Engineer: The surface this nanobody covers, on a DUF469 family protein from Gammaproteobacteria, is a helix and the glycine-rich strand beside it.

Target: MANPKMKRRLRKKLYLDDFAVLGFDFSCEIDSNSELDVDGFFDGLIQLIESRNLLIGGVGTETEFSGFITSNERYSSATDEDREALKSWFDSVKGLDNIKVEPLCDAHYGY

Starting nanobody: DVQLQASGGGSVQAGGSLRLSCVASQNNGPIRVAGWYRQVPGSQRERVALILQILPLYAGSVEGRFTISRDNAKNSIYLQMNNLKPEDSAVYYCRARYDEPYWGQGTQVTVSS

This is the structural model for those sequences.
Amino acid sequence: MANPKMKRRLRKKLYLDDFAVLGFDFSCEIDSNSELDVDGFFDGLIQLIESRNLLIGGVGTETEFSGFITSNERYSSATDEDREALKSWFDSVKGLDNIKVEPLCDAHYGY
Amino acid sequence: DVQLQASGGGSVQAGGSLRLSCVASQNNGPIRVAGWYRQVPGSQRERVALILQILPLYAGSVEGRFTISRDNAKNSIYLQMNNLKPEDSAVYYCRARYDEPYWGQGTQVTVSS
Repeated sequence: MANPKMKRRLRKKLYLDDFAVLGFDFSCEIDSNSELDVDGFFDGLIQLIESRNLLIGGVGTETEFSGFITSNERYSSATDEDREALKSWFDSVKGLDNIKVEPLCDAHYGY
Repeated sequence: DVQLQASGGGSVQAGGSLRLSCVASQNNGPIRVAGWYRQVPGSQRERVALILQILPLYAGSVEGRFTISRDNAKNSIYLQMNNLKPEDSAVYYCRARYDEPYWGQGTQVTVSS
């Protein structure tokens, strides 16, 4: 559907075609009955995100949150390896429920 | 060694607003996790808000009323508190995590009915 004559500068500005980048959604809950060190958990989460040069955004409460993860590098994509690393890390944390880590999708347009 | 200076506390009537600030003494790179906590004498310190990059997280009791933010250029963390209630009265502490976590001294918030 995209017109192949669109100038490179515009495609780059709009993150289209050869400048499209991927990310993924996630969600989870923290079991309020667990003994999870919540401060330590979020300290660990950000360390994982930064170690893989990723960016995390979203919304939530300390017990139920969801968000989106992309590469922290402009014009780079998050990868399936990043996605699997996050999923494995969440799975290793005792006290999380309803973990969902979604397939890669377009970071700007959602598909 | 990082020093965090918290300020902006005070007395206000219920329904009022306050804005807390927390300034780091020096530029130690970007804050990895920023947060605000509060404590009433005789109770355990409770987490009020955290922010990871651009993911803010709130205690259920303050969601929709409080907003955490930060300004890395000013080495500062903020908490905008709207529609304050007497149960929000506490000493508020900021926390910034770089490679290690650091705590500010408290700033008193008192909300009268």

Analyst: The structures and binding effects here are model predictions, so experiments could disagree. Numbering is sequential along each chain, with no antibody scheme. The binder's CDR2 runs along the target strand and reaches the helix at Phe42 and Ile46, while binder arginines meet the helix's Asp39, Asp43 and Glu50. Each step is compared with the best design so far, the reference.

Engineer: The first step is Q53Y+L57I, in CDR2. Gln53 touches target Ile46 and hydrogen-bonds to the backbone of target Leu54 and Ile56; Leu57 rests against target Phe42 and Phe65. Is binding better afterwards, or not?

Analyst: Not. It's predicted to be far worse, with no reliable bound arrangement. Losing the glutamine's hydrogen bonds may matter, but either substitution could be responsible.

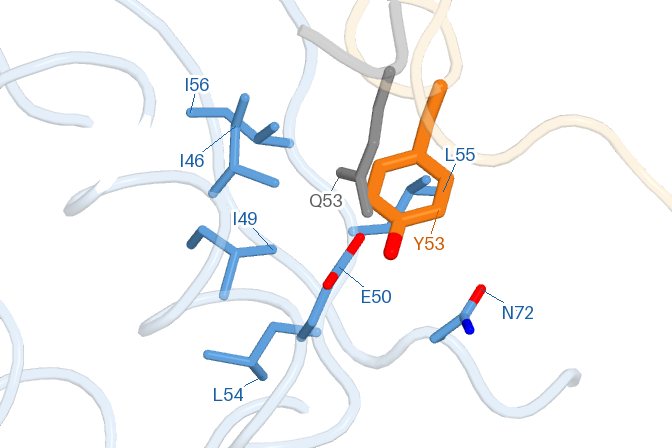
Q53Y, with the old side chain gray, the new one orange, and target residues including Ile46, Leu54 and Ile56 blue. Dashes in these pictures mark polar contacts in a single prediction; the discussion ignores those that don't recur across predictions.

Engineer: Arg97, in CDR3, forms a salt bridge with target Asp43. Should I expect R97K to boost binding?

Analyst: No, expect no real change, so the reference stays. Lysine touches Asp43 without the bridge, which suggests that pairing is dispensable.

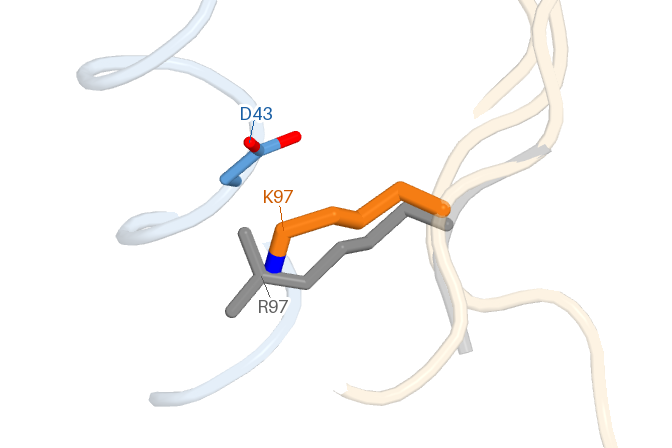
R97K beside target Asp43.

Engineer: In CDR2, Leu55 lies along target Ile56 through Val59, and Pro56 only grazes the strand. Does L55V+P56T hurt binding?

Analyst: No, it's predicted to help greatly, and becomes the reference. Val55 reaches target Phe65, and Thr56 makes backbone hydrogen bonds with target Gly58 and Gly60. Binder Ile54 gains another to target Gly58, though binder Arg47 loses its bridge to target Glu62. Proline lacks a backbone NH, so replacing it plausibly lets the strands pair, and both new residues favor an extended chain. Their contributions can't be separated.

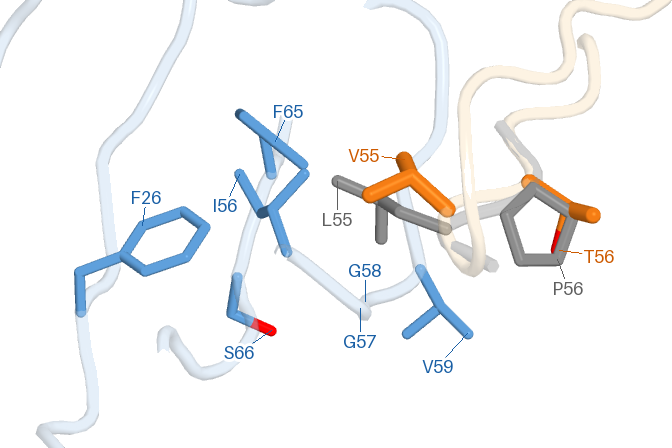
L55V+P56T along target Ile56 through Val59 and Phe65.

Engineer: Leu52 covers target Phe42 and Ile46, and Tyr58 pairs with the backbone of target Gly60. Is L52A+Y58R favorable or unfavorable?

Analyst: Strongly unfavorable in the prediction, which yields no dependable complex. Alanine may be too small to cover that hydrophobic patch, although the arginine could also contribute.

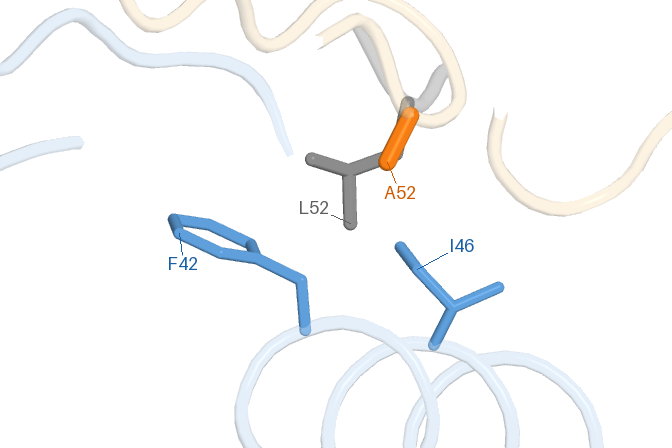
L52A facing target Phe42 and Ile46.

Engineer: Leu50, also in CDR2, shares target Phe42 with Leu52. Is binding better after L50M+L52I?

Analyst: No, it's modelled as far worse, and the binder can't be placed with confidence. Both replacements are hydrophobic, so shape probably matters at one or both positions.

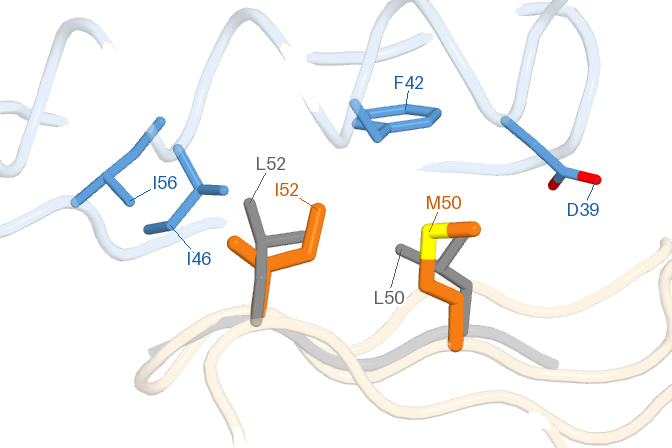
L50M+L52I near target Asp39, Phe42 and Ile46.

Engineer: Leu57 contacts target Phe42, Gly60 and Phe65, next to the backbone bond from Tyr58. Should I expect a boost from L57F+Y58K?

Analyst: No, expect a steep decline. Phenylalanine might crowd the target's rings, but there is no trustworthy structure to check, and the lysine may share the blame.

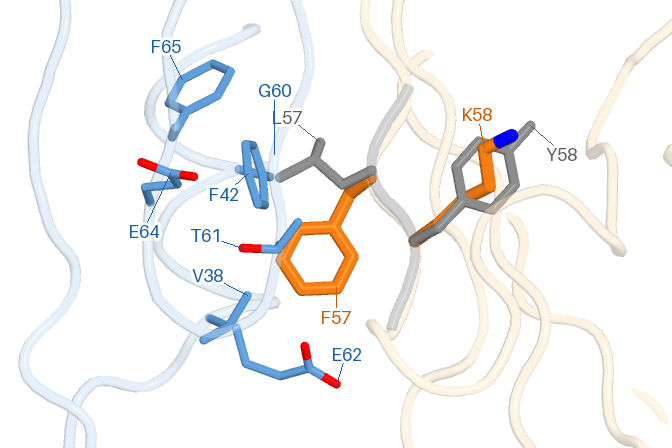
L57F+Y58K near target Phe42, Gly60, Glu62 and Phe65.

Engineer: L52R+L57T replaces two of the leucines on target Phe42. Does that hurt binding?

Analyst: Yes, predicted binding suffers badly, and no clear placement emerges. A charged residue and a small polar one are presumably poor partners for an aromatic patch.

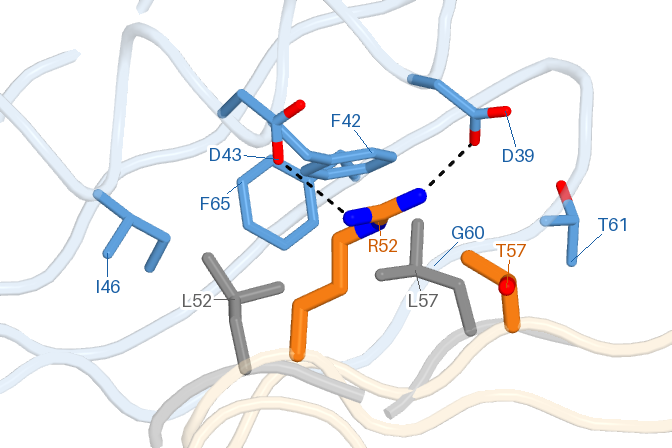
L52R+L57T around target Phe42, Ile46 and Phe65.

Engineer: Ile54 pairs with the backbone of target Ile56 and Gly58 and touches Gly57; Arg97 still bridges to target Asp43. State whether I54E+R97K is favorable or unfavorable.

Analyst: Favorable, as computed, and both substitutions enter the reference. Glu54 keeps the backbone bonds without the Gly57 contact, and Lys97 again lacks the bridge. Since R97K alone looked neutral earlier, I54E probably supplies the gain. The contacts don't explain why.

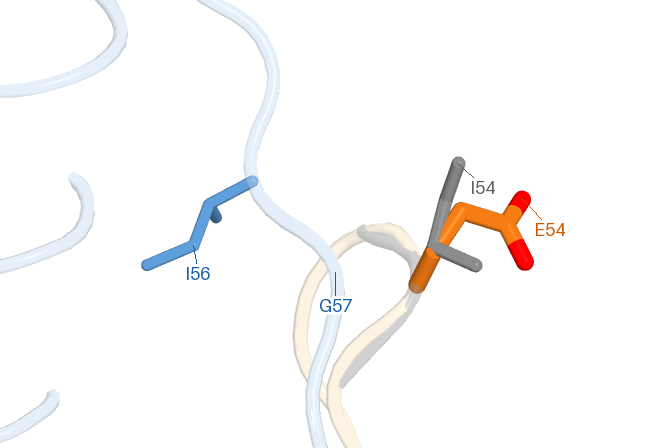
I54E beside target Ile56 and Gly57.

Engineer: Thr56 bonds to target Gly58 and Gly60, while Ala59 just brushes target Glu62. Is binding better after T56N+A59G, or not?

Analyst: Not. The prediction is far worse. Asn56 loses the bond to target Gly60. Asparagine and glycine are both poor strand formers, so either could loosen the pairing.

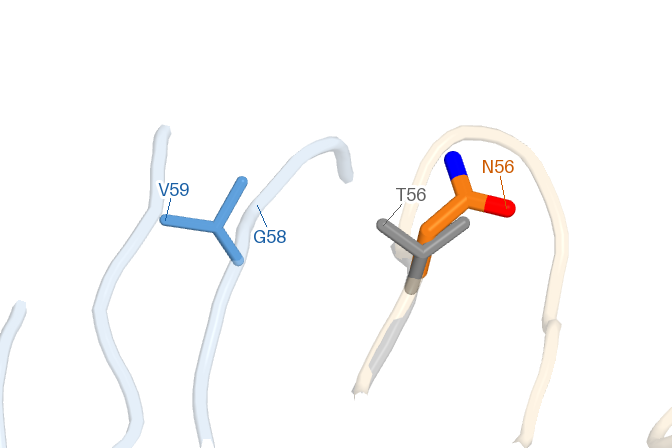
T56N next to target Gly58 and Val59.

Engineer: Lys97 now leans on target Asp43. Should I expect K97L to boost binding?

Analyst: Yes, a boost is predicted, and this becomes the reference. Leucine keeps the Asp43 contact, and binder Arg32 gains packing against target Glu50. With no salt bridge to repay the cost of partly burying a charge, a nonpolar side chain may fit better, even beside an acid.

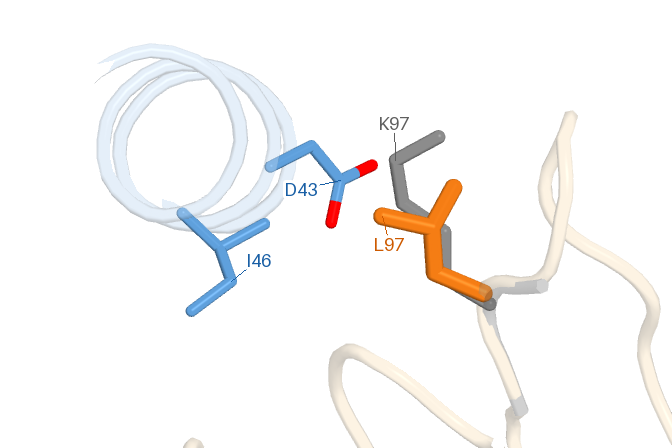
K97L near target Asp43 and Ile46.

Engineer: Glu54 holds target Ile56 and Gly58 through its backbone. Does E54S hurt?

Analyst: No, modelled binding is essentially unchanged, and Glu54 stays. Serine makes the same bonds. That suggests the earlier gain came from trading isoleucine for something polar, with no need for negative charge.

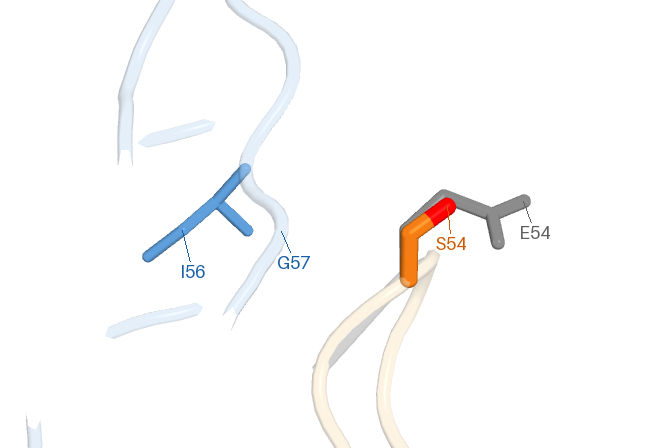
E54S beside target Ile56 and Gly57.

Engineer: Arg32, in CDR1, lies against target Ile46 and bridges to Glu50; Thr56 has its bonds to the target strand. Is R32G+T56I favorable or unfavorable?

Analyst: Unfavorable, by prediction. Gly32 hardly reaches the helix, binder Ile56 misses target Gly60, and the binder's own Gly60 loses a hydrogen bond to target Glu62. Either site could account for the decline.

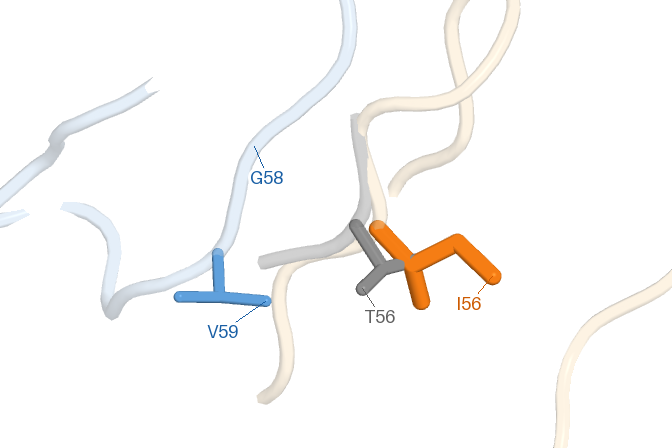
T56I next to target Gly58 and Val59.

Engineer: Leu50 sits on target Phe42, and Val55 on target Ile56 through Gly58 and Phe65. Is binding better after L50K+V55P?

Analyst: No, it's computed to be far worse. Lys50 gains a salt bridge to target Asp39, but binder Arg47 loses its own. Pro55 gives up target Gly58 and Phe65, and Glu54 loses its bond to target Ile56. Proline probably distorts the strand, while lysine may merely displace an existing partner.

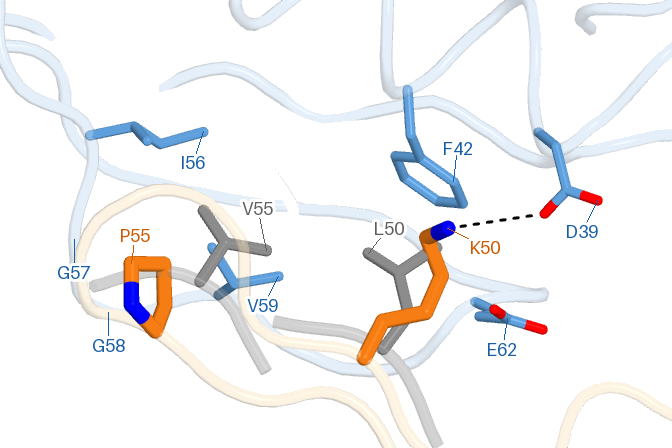
L50K+V55P with target Asp39, Phe42 and Ile56 through Val59.

Engineer: R32Y+T56K again changes the arginine on target Glu50 and the threonine on the target strand. Should I expect a boost?

Analyst: No, expect a decline. Tyr32 touches target Ile46 and Glu50 but can't form the salt bridge, and Lys56 lacks the bond to target Gly60. New hydrogen bonds from binder Gln53 apparently don't compensate.

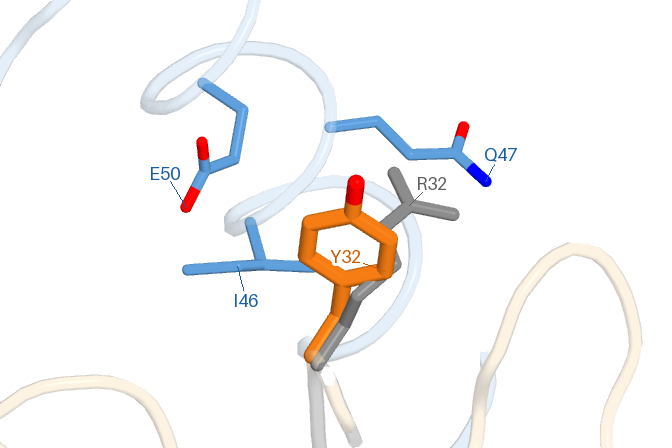
R32Y facing target Ile46, Gln47 and Glu50.

Engineer: Arg95, in CDR3, touches target Asp39 and bridges to Asp43, while Thr56 pairs with target Gly58 and Gly60. Does T56S+R95L hurt binding?

Analyst: Yes, the predicted loss is large. Ser56 keeps both backbone bonds, but Leu95 has no lasting contact, and CDR1 loses its packing on the helix. That points toward the missing arginine, without isolating it.

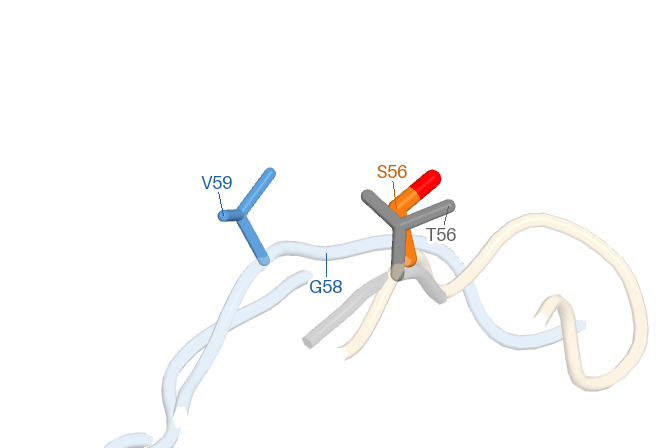
T56S next to target Gly58 and Val59.

Engineer: E54K+R95I changes that same bridging arginine, plus the glutamate paired with target Ile56 and Gly58. Favorable or unfavorable?

Analyst: Very unfavorable, as modelled. Lys54 preserves the pairing, whereas Ile95 has no stable hold on the target and binder Tyr37 loses packing against target Asp39. The charge reversal may contribute, but losing Arg95 is the feature shared with the previous step.

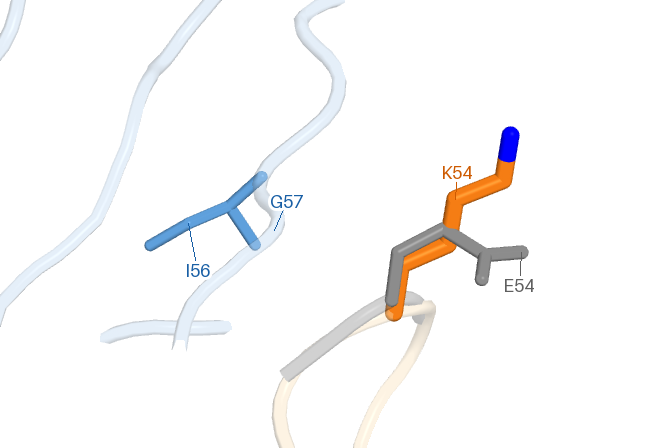
E54K beside target Ile56 and Gly57.

Engineer: Arg32 meets target Ile46 and Glu50, and Tyr98, in CDR3, has no consistent contact. Is binding better after R32K+Y98L, or not?

Analyst: Not better; it's predicted to be about the same, so the reference stands. Lysine preserves the packing and salt bridge, and Leu98 stays out of the interface. Either long, positive side chain seems to serve at position 32.

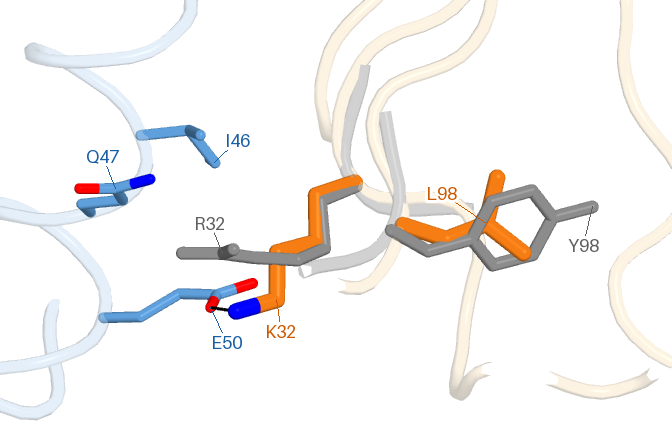
R32K+Y98L with target Ile46, Gln47 and Glu50.

Engineer: Thr56 pairs with the target strand, and Leu97 rests on target Asp43. Should I expect T56G+L97N to boost binding?

Analyst: No, expect a large decline. Asn97 hydrogen-bonds to Asp43, but Gly56 loses target Gly58, and binder Gly60 loses target Glu62. A floppier strand, the loss of leucine's nonpolar surface, or both may outweigh the new bond.

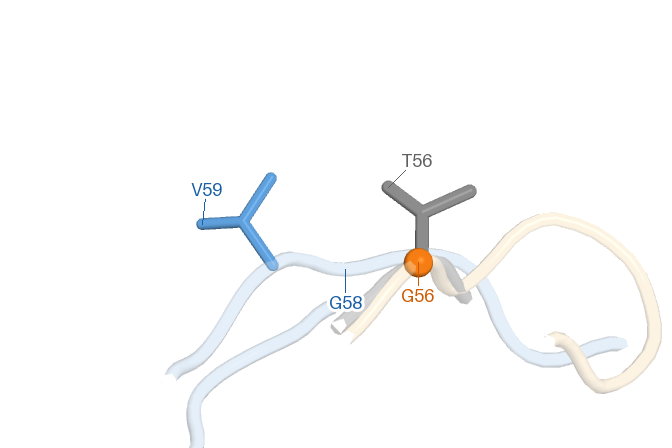
T56G next to target Gly58 and Val59.

Engineer: Does L97Y alone, replacing that leucine on target Asp43, hurt binding?

Analyst: No, predicted binding is essentially unchanged, and Leu97 stays. Tyrosine also reaches target Ile46 and hydrogen-bonds to Gln47, while binder Arg32 loses packing on target Glu50. There seems to be room for a ring, but no net reward.

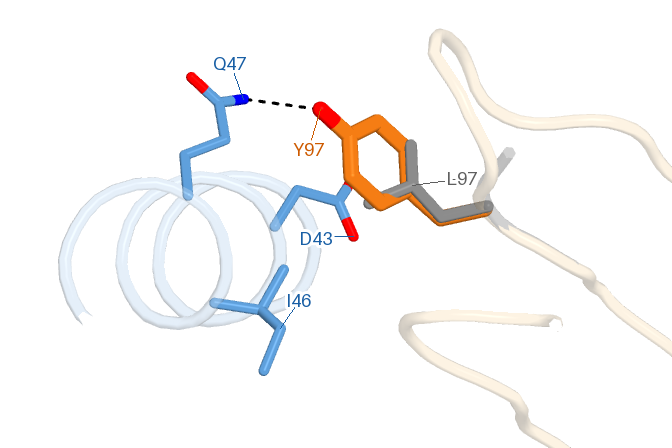
L97Y against target Asp43, Ile46 and Gln47.

Engineer: Which design comes out best overall?

Analyst: The one carrying I54E+L55V+P56T+R97L. It's predicted to bind far better than the start, with a confidently modelled interface.

Final nanobody: DVQLQASGGGSVQAGGSLRLSCVASQNNGPIRVAGWYRQVPGSQRERVALILQEVTLYAGSVEGRFTISRDNAKNSIYLQMNNLKPEDSAVYYCRALYDEPYWGQGTQVTVSS

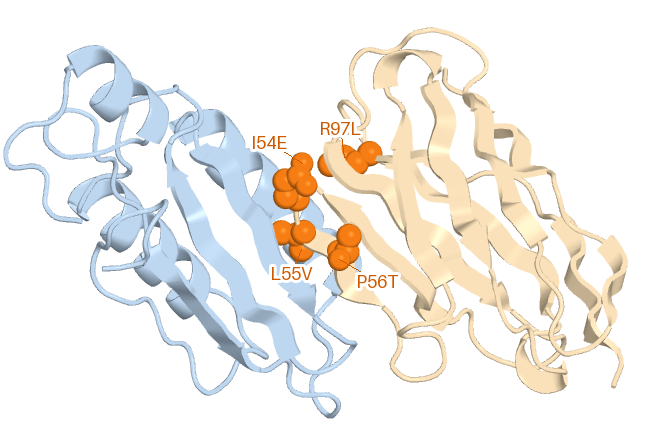
The final complex, with the target pale blue, the binder pale orange, and the side chains of I54E+L55V+P56T+R97L as orange spheres.

Engineer: So what does this target want from a binder?

Analyst: The predictions favor a CDR2 whose positions 54 to 58 pair, backbone to backbone, with target Ile56, Gly58 and Gly60. That works best with a polar residue at 54, valine at 55 and threonine at 56. They also favor keeping Gln53, and leucines at 50, 52 and 57 around target Phe42.

Along the helix, they favor Arg95 for target Asp43, arginine or lysine at 32 for target Glu50, and an uncharged packing residue, leucine or tyrosine, at 97. Framework Tyr37 and Arg47 hold target Asp39, though no step varies them.

The things to avoid are proline or glycine within the paired strand, reshaped or polar replacements for the three leucines, and loss of positive charge at 32 or 95. Those warnings come from paired substitutions, so the blame on any single position remains an inference.